# A nanobody against a bacterial transposase, mutation by mutation

A methionine on one helix of the target, a bacterial transposase, sat where the starting nanobody's framework and CDR2 converged, offering a nonpolar side chain to lean on and a backbone to hydrogen-bond with. All structures and binding effects described here were computed, and none was measured.

Target sequence: MILPSKHLREDRALITIGAEVLQLLREPKTVSRLWSETKRRRDTATPITYDWFVLALDLLFAMGLIAFERGKVQKTRSAT

Starting nanobody: EVQLVESGGGLVQAGGSLRLSCVASGIISDDHILAWYRQPPGNERDWVATIYGDATMYADSVKGRFTVSRDNAKNTLYLQMNSLEPEDTATYYCWDFNRDIWGQGTLVTVSS

The predicted pose of the binder on its target:
């Protein structure tokens, strides 16, 4: 389902998506793999676009929670 | 201009609980991404928890023990810390992501 409201609801979903990504990072993963897994975990009532997923990654990076190393995303020590 | 002030730190026995507060001198609303970080003695500042609207995230090391919450009417962010362990000893800071401002910190010491 596509949300009708532009900013507030999408902003809140951003943190929820971020939390889901952190849960998936039990080990380093490519962006492509994370995207596939994030999509699979979302039900059809709350679909996510790739752009929104990338924004969630940017937020996690800004917070110091993920790093990109050897072609993969991983949680930083701060996130553990 | 806007300032964050943490309080509620102190000395507590392992297994105990504390509640930290972070009071802002300006408005905190559901539009603000707010977080707690901590800096153990001699170590880097580590993320603890984030809240944005009703959504929350927690570091693996504190999941199930710590709860972040907010009271927008009081411009206050809270961190409820239960089942405290000596490794939770740190200075705890609050952070407003939107304003990029930090509080001065409150020291929590957990003794065995």
């Amino acid at each position: 389902m596509i949300l009708p409201s532009k900013h507030l609801r999408e902003d809140r979903a951003l943190i929820t998506i971020g939390a889901e990504v952190l849960q998936l990072l039990r080990e380093p993963k490519t962006v492509s793999r994370l995207w596939s897994e994030t999509k699979r975990r979302r039900d059809t009532a709350t679909p996510i676009t790739y752009d929104w997923f990338v924004l969630a990654l940017d937020l996690l990076f800004a917070m110091g929670l993920i790093a990109f190393e050897r072609g993969k995303v991983q949680k930083t020590r701060s996130a553990t | 201009e806007v300032q964050l002030v943490e309080s509620g730190g102190g000395l507590v026995q392992a297994g105990g609980s504390l509640r930290l507060s972070c009071v802002a001198s300006g408005i905190i609303s559901d539009d603000h991404i707010l977080a707690w970080y901590r800096q153990p003695p001699g170590n880097e500042r580590d993320w603890v928890a984030t809240i944005y609207g009703d959504a929350t995230m927690y570091a693996d090391s504190v999941k199930g023990r710590f709860t972040v919450s907010r009271d927008n009417a009081k411009n206050t962010l809270y961190l409820q810390m239960n089942s405290l362990e000596p490794e939770d000893t740190a200075t705890y800071y609050c952070w407003d992501f939107n304003r990029d401002i930090w509080g001065q910190g409150t020291l929590v010491t957990v003794s065995s």

Numbering runs sequentially along each chain, not by an antibody scheme. That methionine, target M63, met binder Y37, W47, T50 and M57. Nearby, CDR2 gathered around target I15, while binder I33 and F97 rested on target L59. Each candidate was made from the best design so far and compared with it.

## 1. Y52L

Binder Y52, in CDR2, hydrogen-bonded to target D11 and lay against D11, R12 and I15. With leucine there, predicted binding was stronger, and Y52L was carried forward. L52 kept only the I15 contact, while binder A55 gained one with target R12. The hydrogen bond was evidently dispensable, and the smaller side chain may have let the loop settle closer.

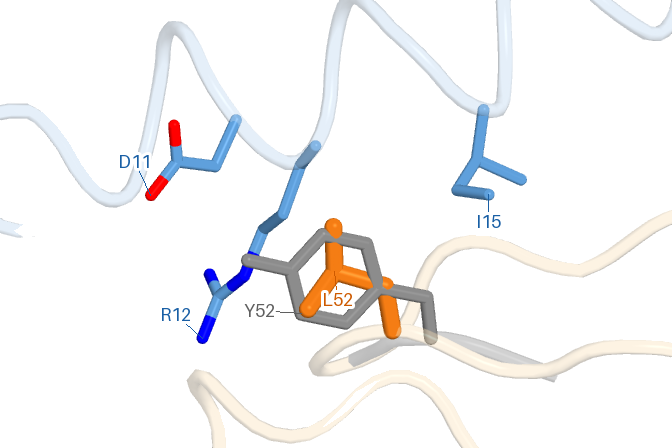
Y52L with target D11, R12 and I15, showing the old side chain in gray, the new one in orange and target residues in blue. Dashes in these pictures mark polar contacts in a single prediction; some don't hold up in repeat predictions, and the text doesn't count them.

## 2. M57L

M57, also in CDR2, reached across target I15, A19, L60 and M63. Changing it to leucine made predicted binding much weaker, and the mutation was dropped. No reliable bound arrangement emerged. In this setting, the shorter, branched leucine probably could not span the patch as the flexible methionine had.

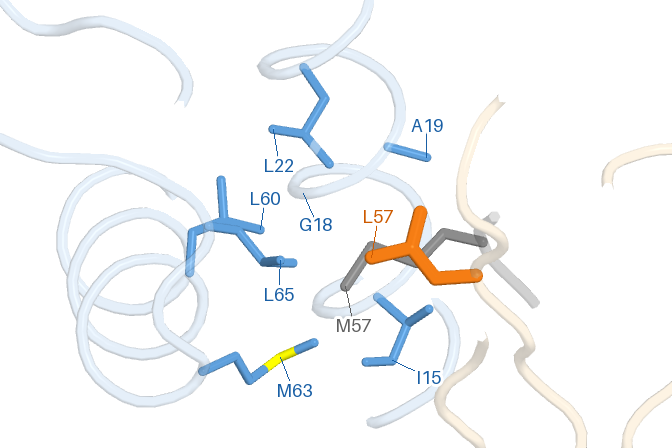
M57L among target residues including I15, A19, L60 and M63.

## 3. D30W+L52F+T56I

In CDR1, D30 formed a salt bridge with target R12; in CDR2, L52 leaned on target I15 and T56 grazed it. Together the mutations were expected to hurt badly. The nanobody could not be placed with confidence. Losing the charge pair and adding bulk were both plausible causes, but they could not be separated.

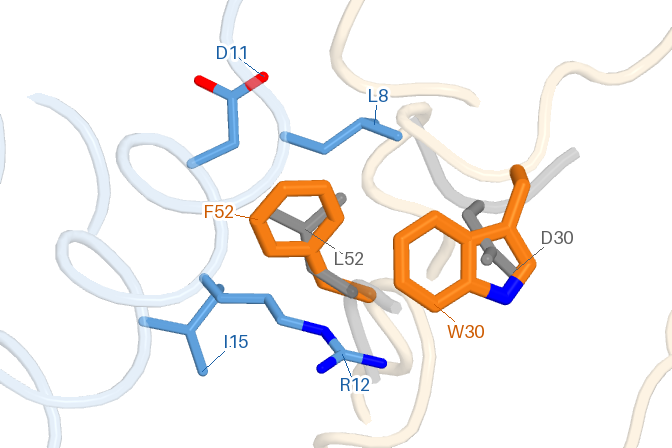
L52F and D30W beside target L8, D11, R12 and I15.

## 4. D31F

D31 in CDR1 only brushed target S5 and L8. Predicted binding was far weaker with phenylalanine, and the complex became uncertain. Such faint original contacts did not explain the loss, though a large ring may have been hard to accommodate there.

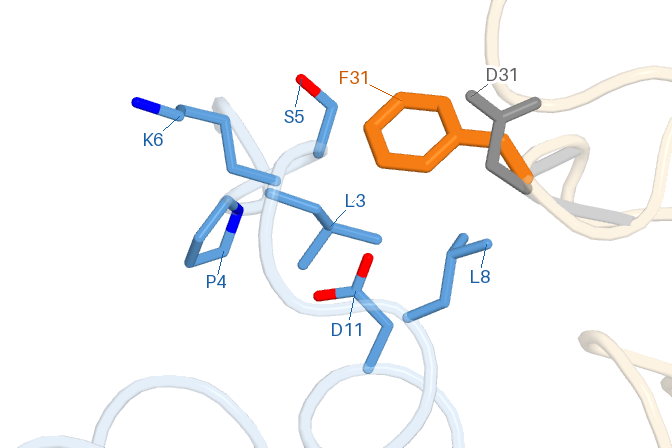
D31F laid onto the earlier design's pose, near target residues including S5 and L8.

## 5. D30E+A55P+W95F

This candidate altered binder D30, which paired with target R12; A55, which touched target R12 and I15; and W95 in CDR3, which lay on target M63. The combination was expected to hurt greatly and gave no trustworthy complex. Proline might have distorted CDR2, or the smaller ring covered M63 less well, but neither was tested alone.

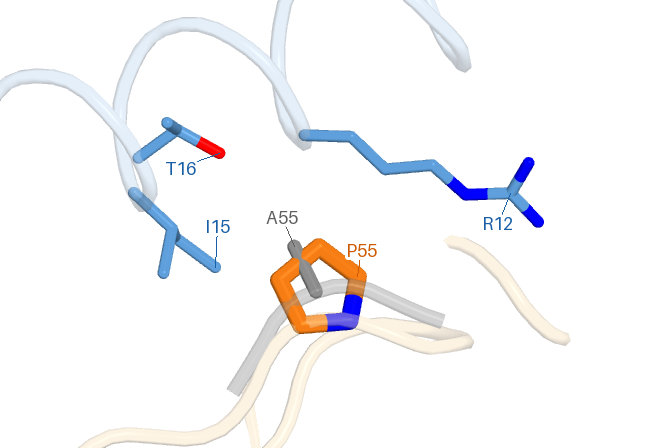
A55P beside target R12, I15 and T16.

## 6. F97Y

The ring of F97, in CDR3, rested on target L59 and A62. Adding a hydroxyl weakened predicted binding, so the Y52L variant remained the best design so far. Y97 kept L59 but not A62. In the framework, E44 lost its salt bridge to target R77 and D46 its contact with target S78, suggesting that the hydroxyl nudged the whole nanobody in this pose.

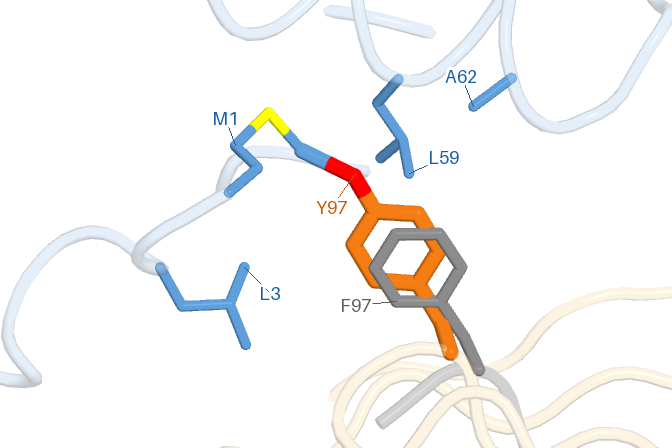
F97Y with target M1, L3, L59 and A62.

## 7. L52D+D54L+M57L

Within CDR2, L52 touched target I15, D54 formed a salt bridge with target R12, and M57 spanned target I15, A19, L60 and M63. Mutating them together made predicted binding much stronger, and all three mutations were carried forward.

The nanobody shifted on the target. D52 lay against target A13 and I15 and hydrogen-bonded to the backbone of L14 and I15. Those residues begin a helix, where exposed amide groups suit a carboxylate, so the aspartate probably acted as a cap. Binder L54 skimmed target L8 and E10, and L57 sat on target I15 and A19.

Binder Y37, T50 and W95 gained packing against target M63, I15 and A62, respectively, while binder D30, D46 and W47 let go of target R12, S78 and L22. The cap was an attractive explanation, but no candidate isolated it. Since M57L alone had been expected to hurt, its value apparently depended on its neighbors and the pose.

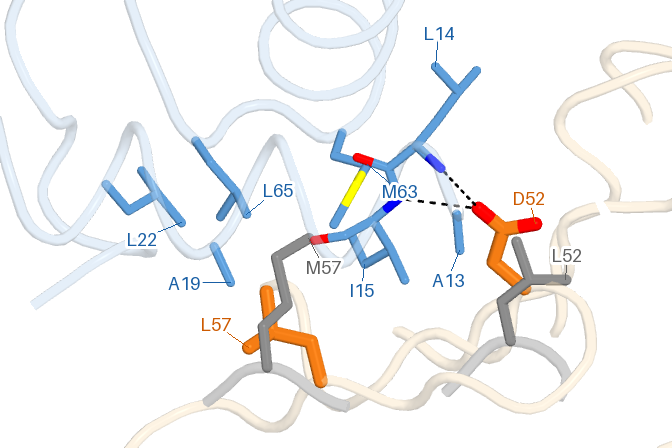
M57L and L52D with target residues including A13, L14, I15 and A19.

## 8. D31A

In the shifted pose, binder D31 had no consistent partner. Trimming it to alanine left predicted binding about the same, and the mutation was not kept. A31 just reached target L3, and binder D52 lost its contact with target A13. The charge at position 31 seemed to matter little.

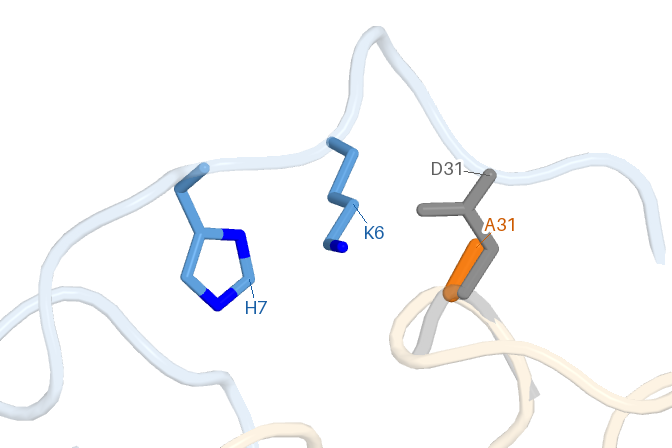
D31A near target K6 and H7.

## 9. D31S+D52I+F97A

Binder D31 was unengaged, D52 held the backbone of target L14 and I15 while touching A13 and I15, and F97 covered target L59 and A62. Predicted binding became far weaker, with no dependable placement of the nanobody. An isoleucine side chain cannot accept hydrogen bonds and alanine cannot replace a ring, so either loss might have been responsible.

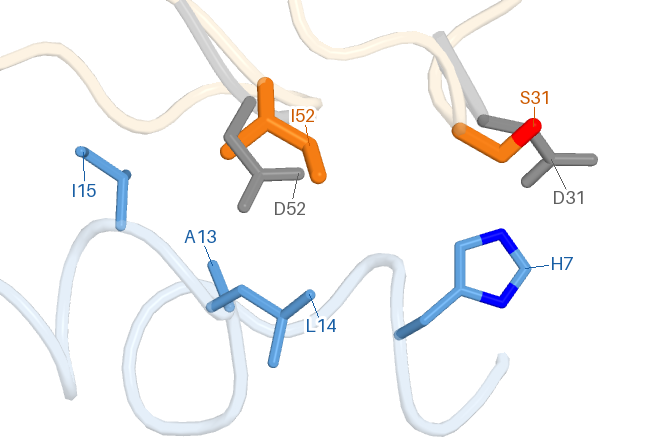
D52I and D31S laid onto the earlier design's pose, with target H7, A13, L14 and I15.

## 10. L57V

Binder L57 lay against target I15 and A19. Valine was expected to hurt severely, and the model settled on no convincing complex. Valine is also nonpolar, but it is shorter and branches next to the backbone, so it probably fell short of the helix face.

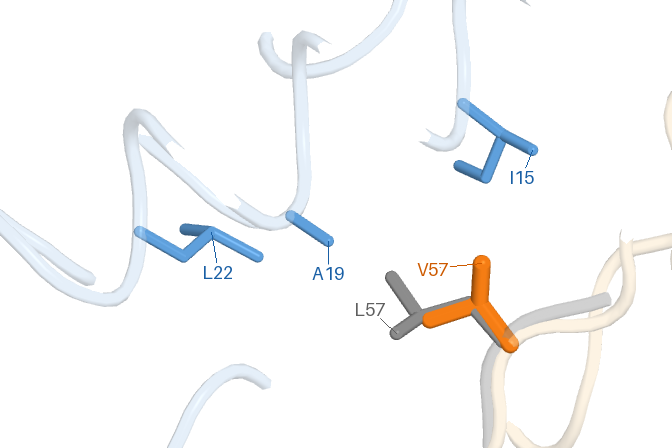
L57V laid onto the earlier design's pose, facing target I15, A19 and L22.

## 11. D30T+D31Y+L57F

By now binder D30 rested on target L8, D31 had no steady partner, and L57 met target I15 and A19. This candidate had much weaker predicted binding and no well-defined pose. A ring at 57 could have crowded the helix, although the ring at 31 was also suspect, given D31F.

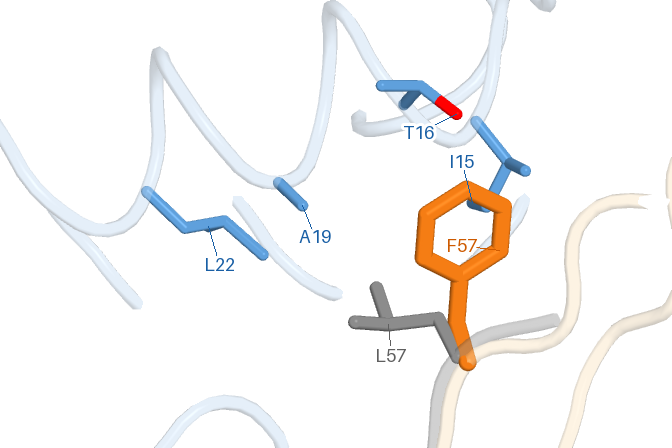
L57F laid onto the earlier design's pose, with target I15, T16, A19 and L22.

## 12. D30I+L54S+F97L

Binder D30 touched target L8, L54 grazed target L8 and E10, and F97 lay over target L59 and A62. The set was expected to hurt and was left behind. I30 made no lasting contact, S54 only brushed E10, and L97 reached L59 but not A62. Binder T50 gained target M63, while D52 lost target A13. Thinner coverage at 97 was one plausible cause among several.

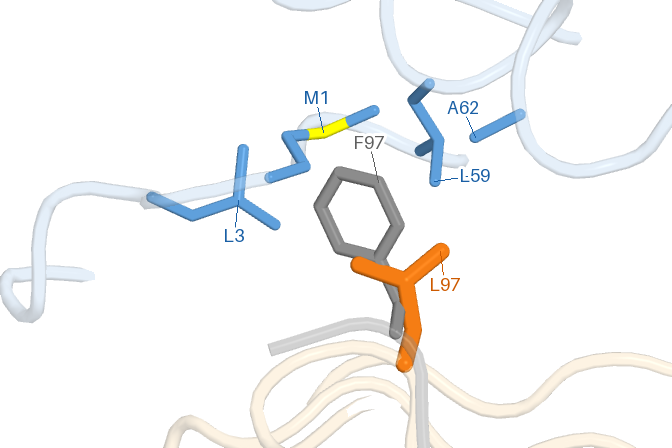
F97L with target M1, L3, L59 and A62.

## 13. D30Y

Here binder D30, lying against target L8, was changed alone. Tyrosine made no appreciable difference to predicted binding and was not adopted. Y30 still met L8, and binder T50 picked up target M63. With its salt bridge already gone, position 30 apparently had room for a ring and little need of a charge.

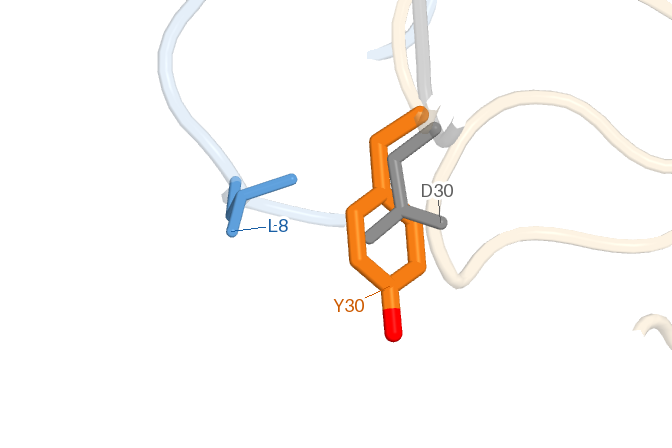
D30Y beside target L8.

## 14. I33V

I33 in CDR1 bridged target L14 and L59. Valine, just one carbon smaller, made predicted binding far weaker and left the docking unresolved. That carbon probably helped fill the space between the two leucines, which come from separate helices.

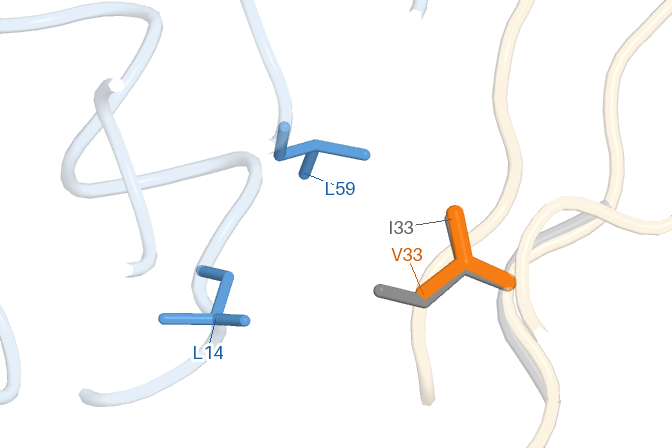
I33V laid onto the earlier design's pose, with target L14 and L59.

## 15. A55L

The methyl group of A55, in CDR2, lightly touched target E10, A13, I15 and T16. Enlarging it to leucine was expected to hurt a great deal. L55 pressed on E10 and I15, and binder T50 gained target M63, but D52 lost target A13 and its hydrogen bonds to the L14 and I15 backbone. The added bulk seemed to prop the loop away from the helix end.

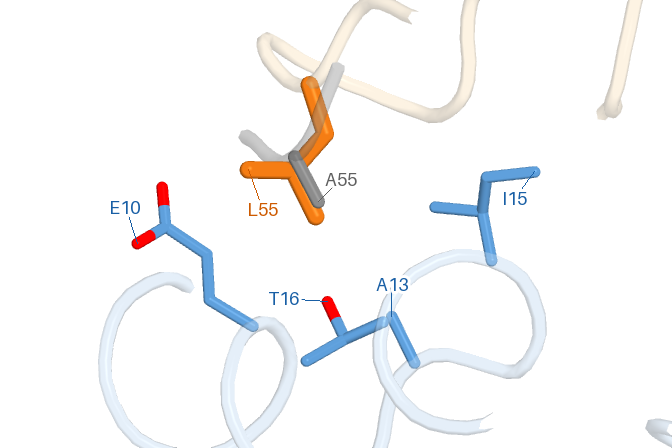
A55L among target E10, A13, I15 and T16.

## 16. A55G

Glycine instead removed that methyl and its light contacts with target E10, A13, I15 and T16. Predicted binding was again much weaker, this time without a credible complex. Glycine may have loosened CDR2 or left a gap. Alanine seemed small enough to fit while still steadying the loop.

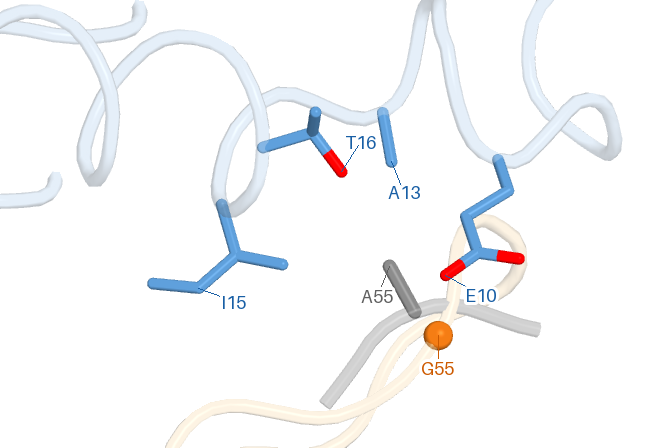
A55G laid onto the earlier design's pose, with target E10, A13, I15 and T16.

## 17. D31W+T50G+L57F

Binder D31 lacked a regular contact, T50 in CDR2 leaned on target I15, and L57 on target I15 and A19. These mutations were expected to hurt heavily, and the bound geometry was uncertain. Disturbed packing around I15 was a reasonable guess, but as in candidate 11, L57F came with a ring at 31 and could not be blamed alone.

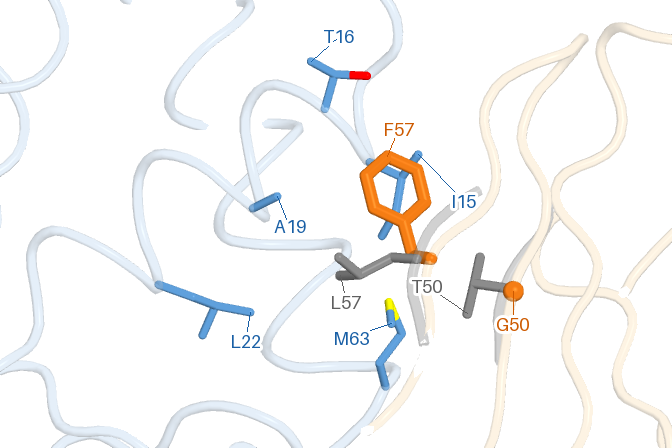
L57F and T50G laid onto the earlier design's pose, with target residues including I15, A19 and M63.

## 18. D31N

Still without a stable partner, binder D31 was exchanged for its neutral amide. Predicted binding was essentially unchanged, and aspartate stayed. N31 grazed target L3, as alanine had, again suggesting that this charge was unimportant.

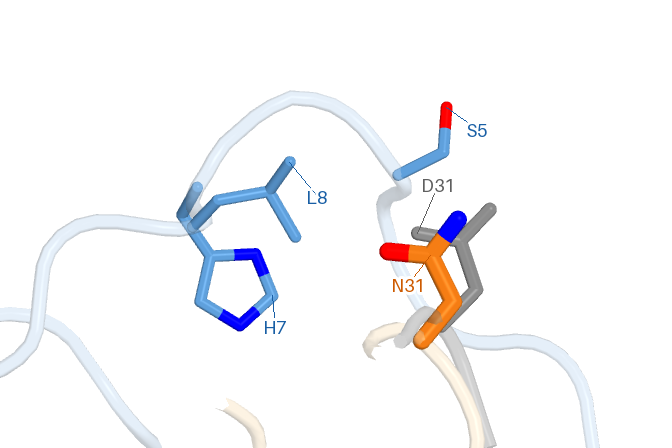
D31N near target S5, H7 and L8.

## 19. F97Y

Binder F97, on target L59 and A62, was changed to tyrosine again, now alongside the remodeled CDR2. This time predicted binding was stronger, and the mutation was kept. Y97 held both L59 and A62, though binder D52 lost target A13. In candidate 6 tyrosine had given up A62, so the shifted pose perhaps made room for it. The contacts did not reveal what the hydroxyl added.

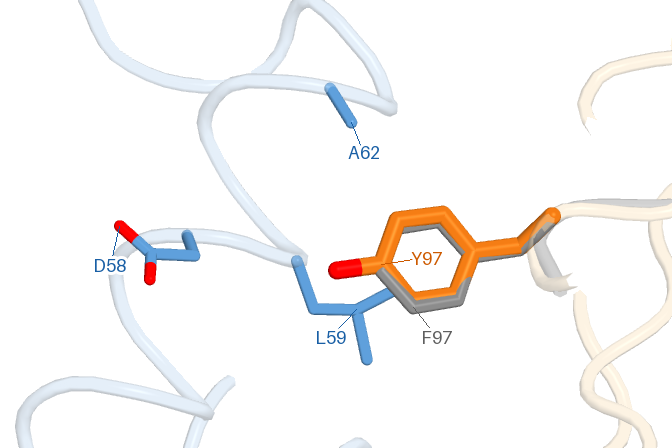
F97Y with target D58, L59 and A62.

## The final design and what the target wants

Candidate 19 was the best overall. It differed from the start by Y52D+D54L+M57L+F97Y, with much stronger predicted binding and a confidently modeled interface.

Final nanobody: EVQLVESGGGLVQAGGSLRLSCVASGIISDDHILAWYRQPPGNERDWVATIDGLATLYADSVKGRFTVSRDNAKNTLYLQMNSLEPEDTATYYCWDYNRDIWGQGTLVTVSS

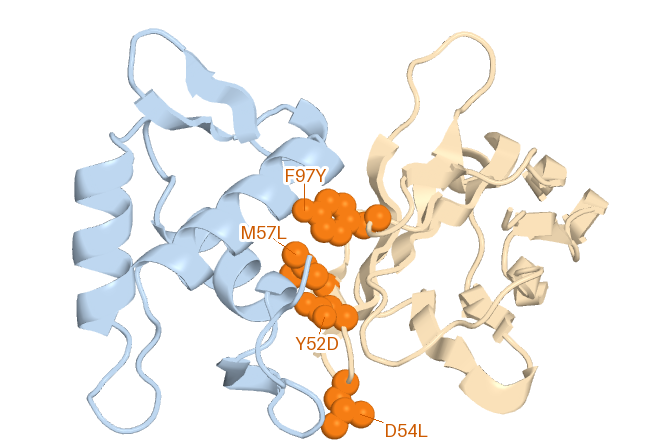
The whole final complex, with the target in pale blue, the binder in pale orange and side chains that differ from the start as orange spheres.

The predictions favored a closely fitted nonpolar surface anchored by hydrogen bonds to the target's backbone. Around target I15, that meant aspartate at binder position 52 to meet the helix end, alanine at 55, threonine at 50, and leucine at 57 reaching target A19, the last favored only with the other CDR2 mutations.

Over target L59, A62 and M63, they favored isoleucine at binder position 33 and an aromatic ring at 97, preferably tyrosine in the final pose. Binder Y37, W47 and W95 surrounded target M63, with Y37 bonding to its backbone, although none was tested alone.

Binder positions 30 and 31 tolerated some changes but offered no predicted gain. The predictions argued against large rings at 31, valine at 33 or 57, and either leucine or glycine at 55. They also favored retesting a discarded mutation once the pose had moved.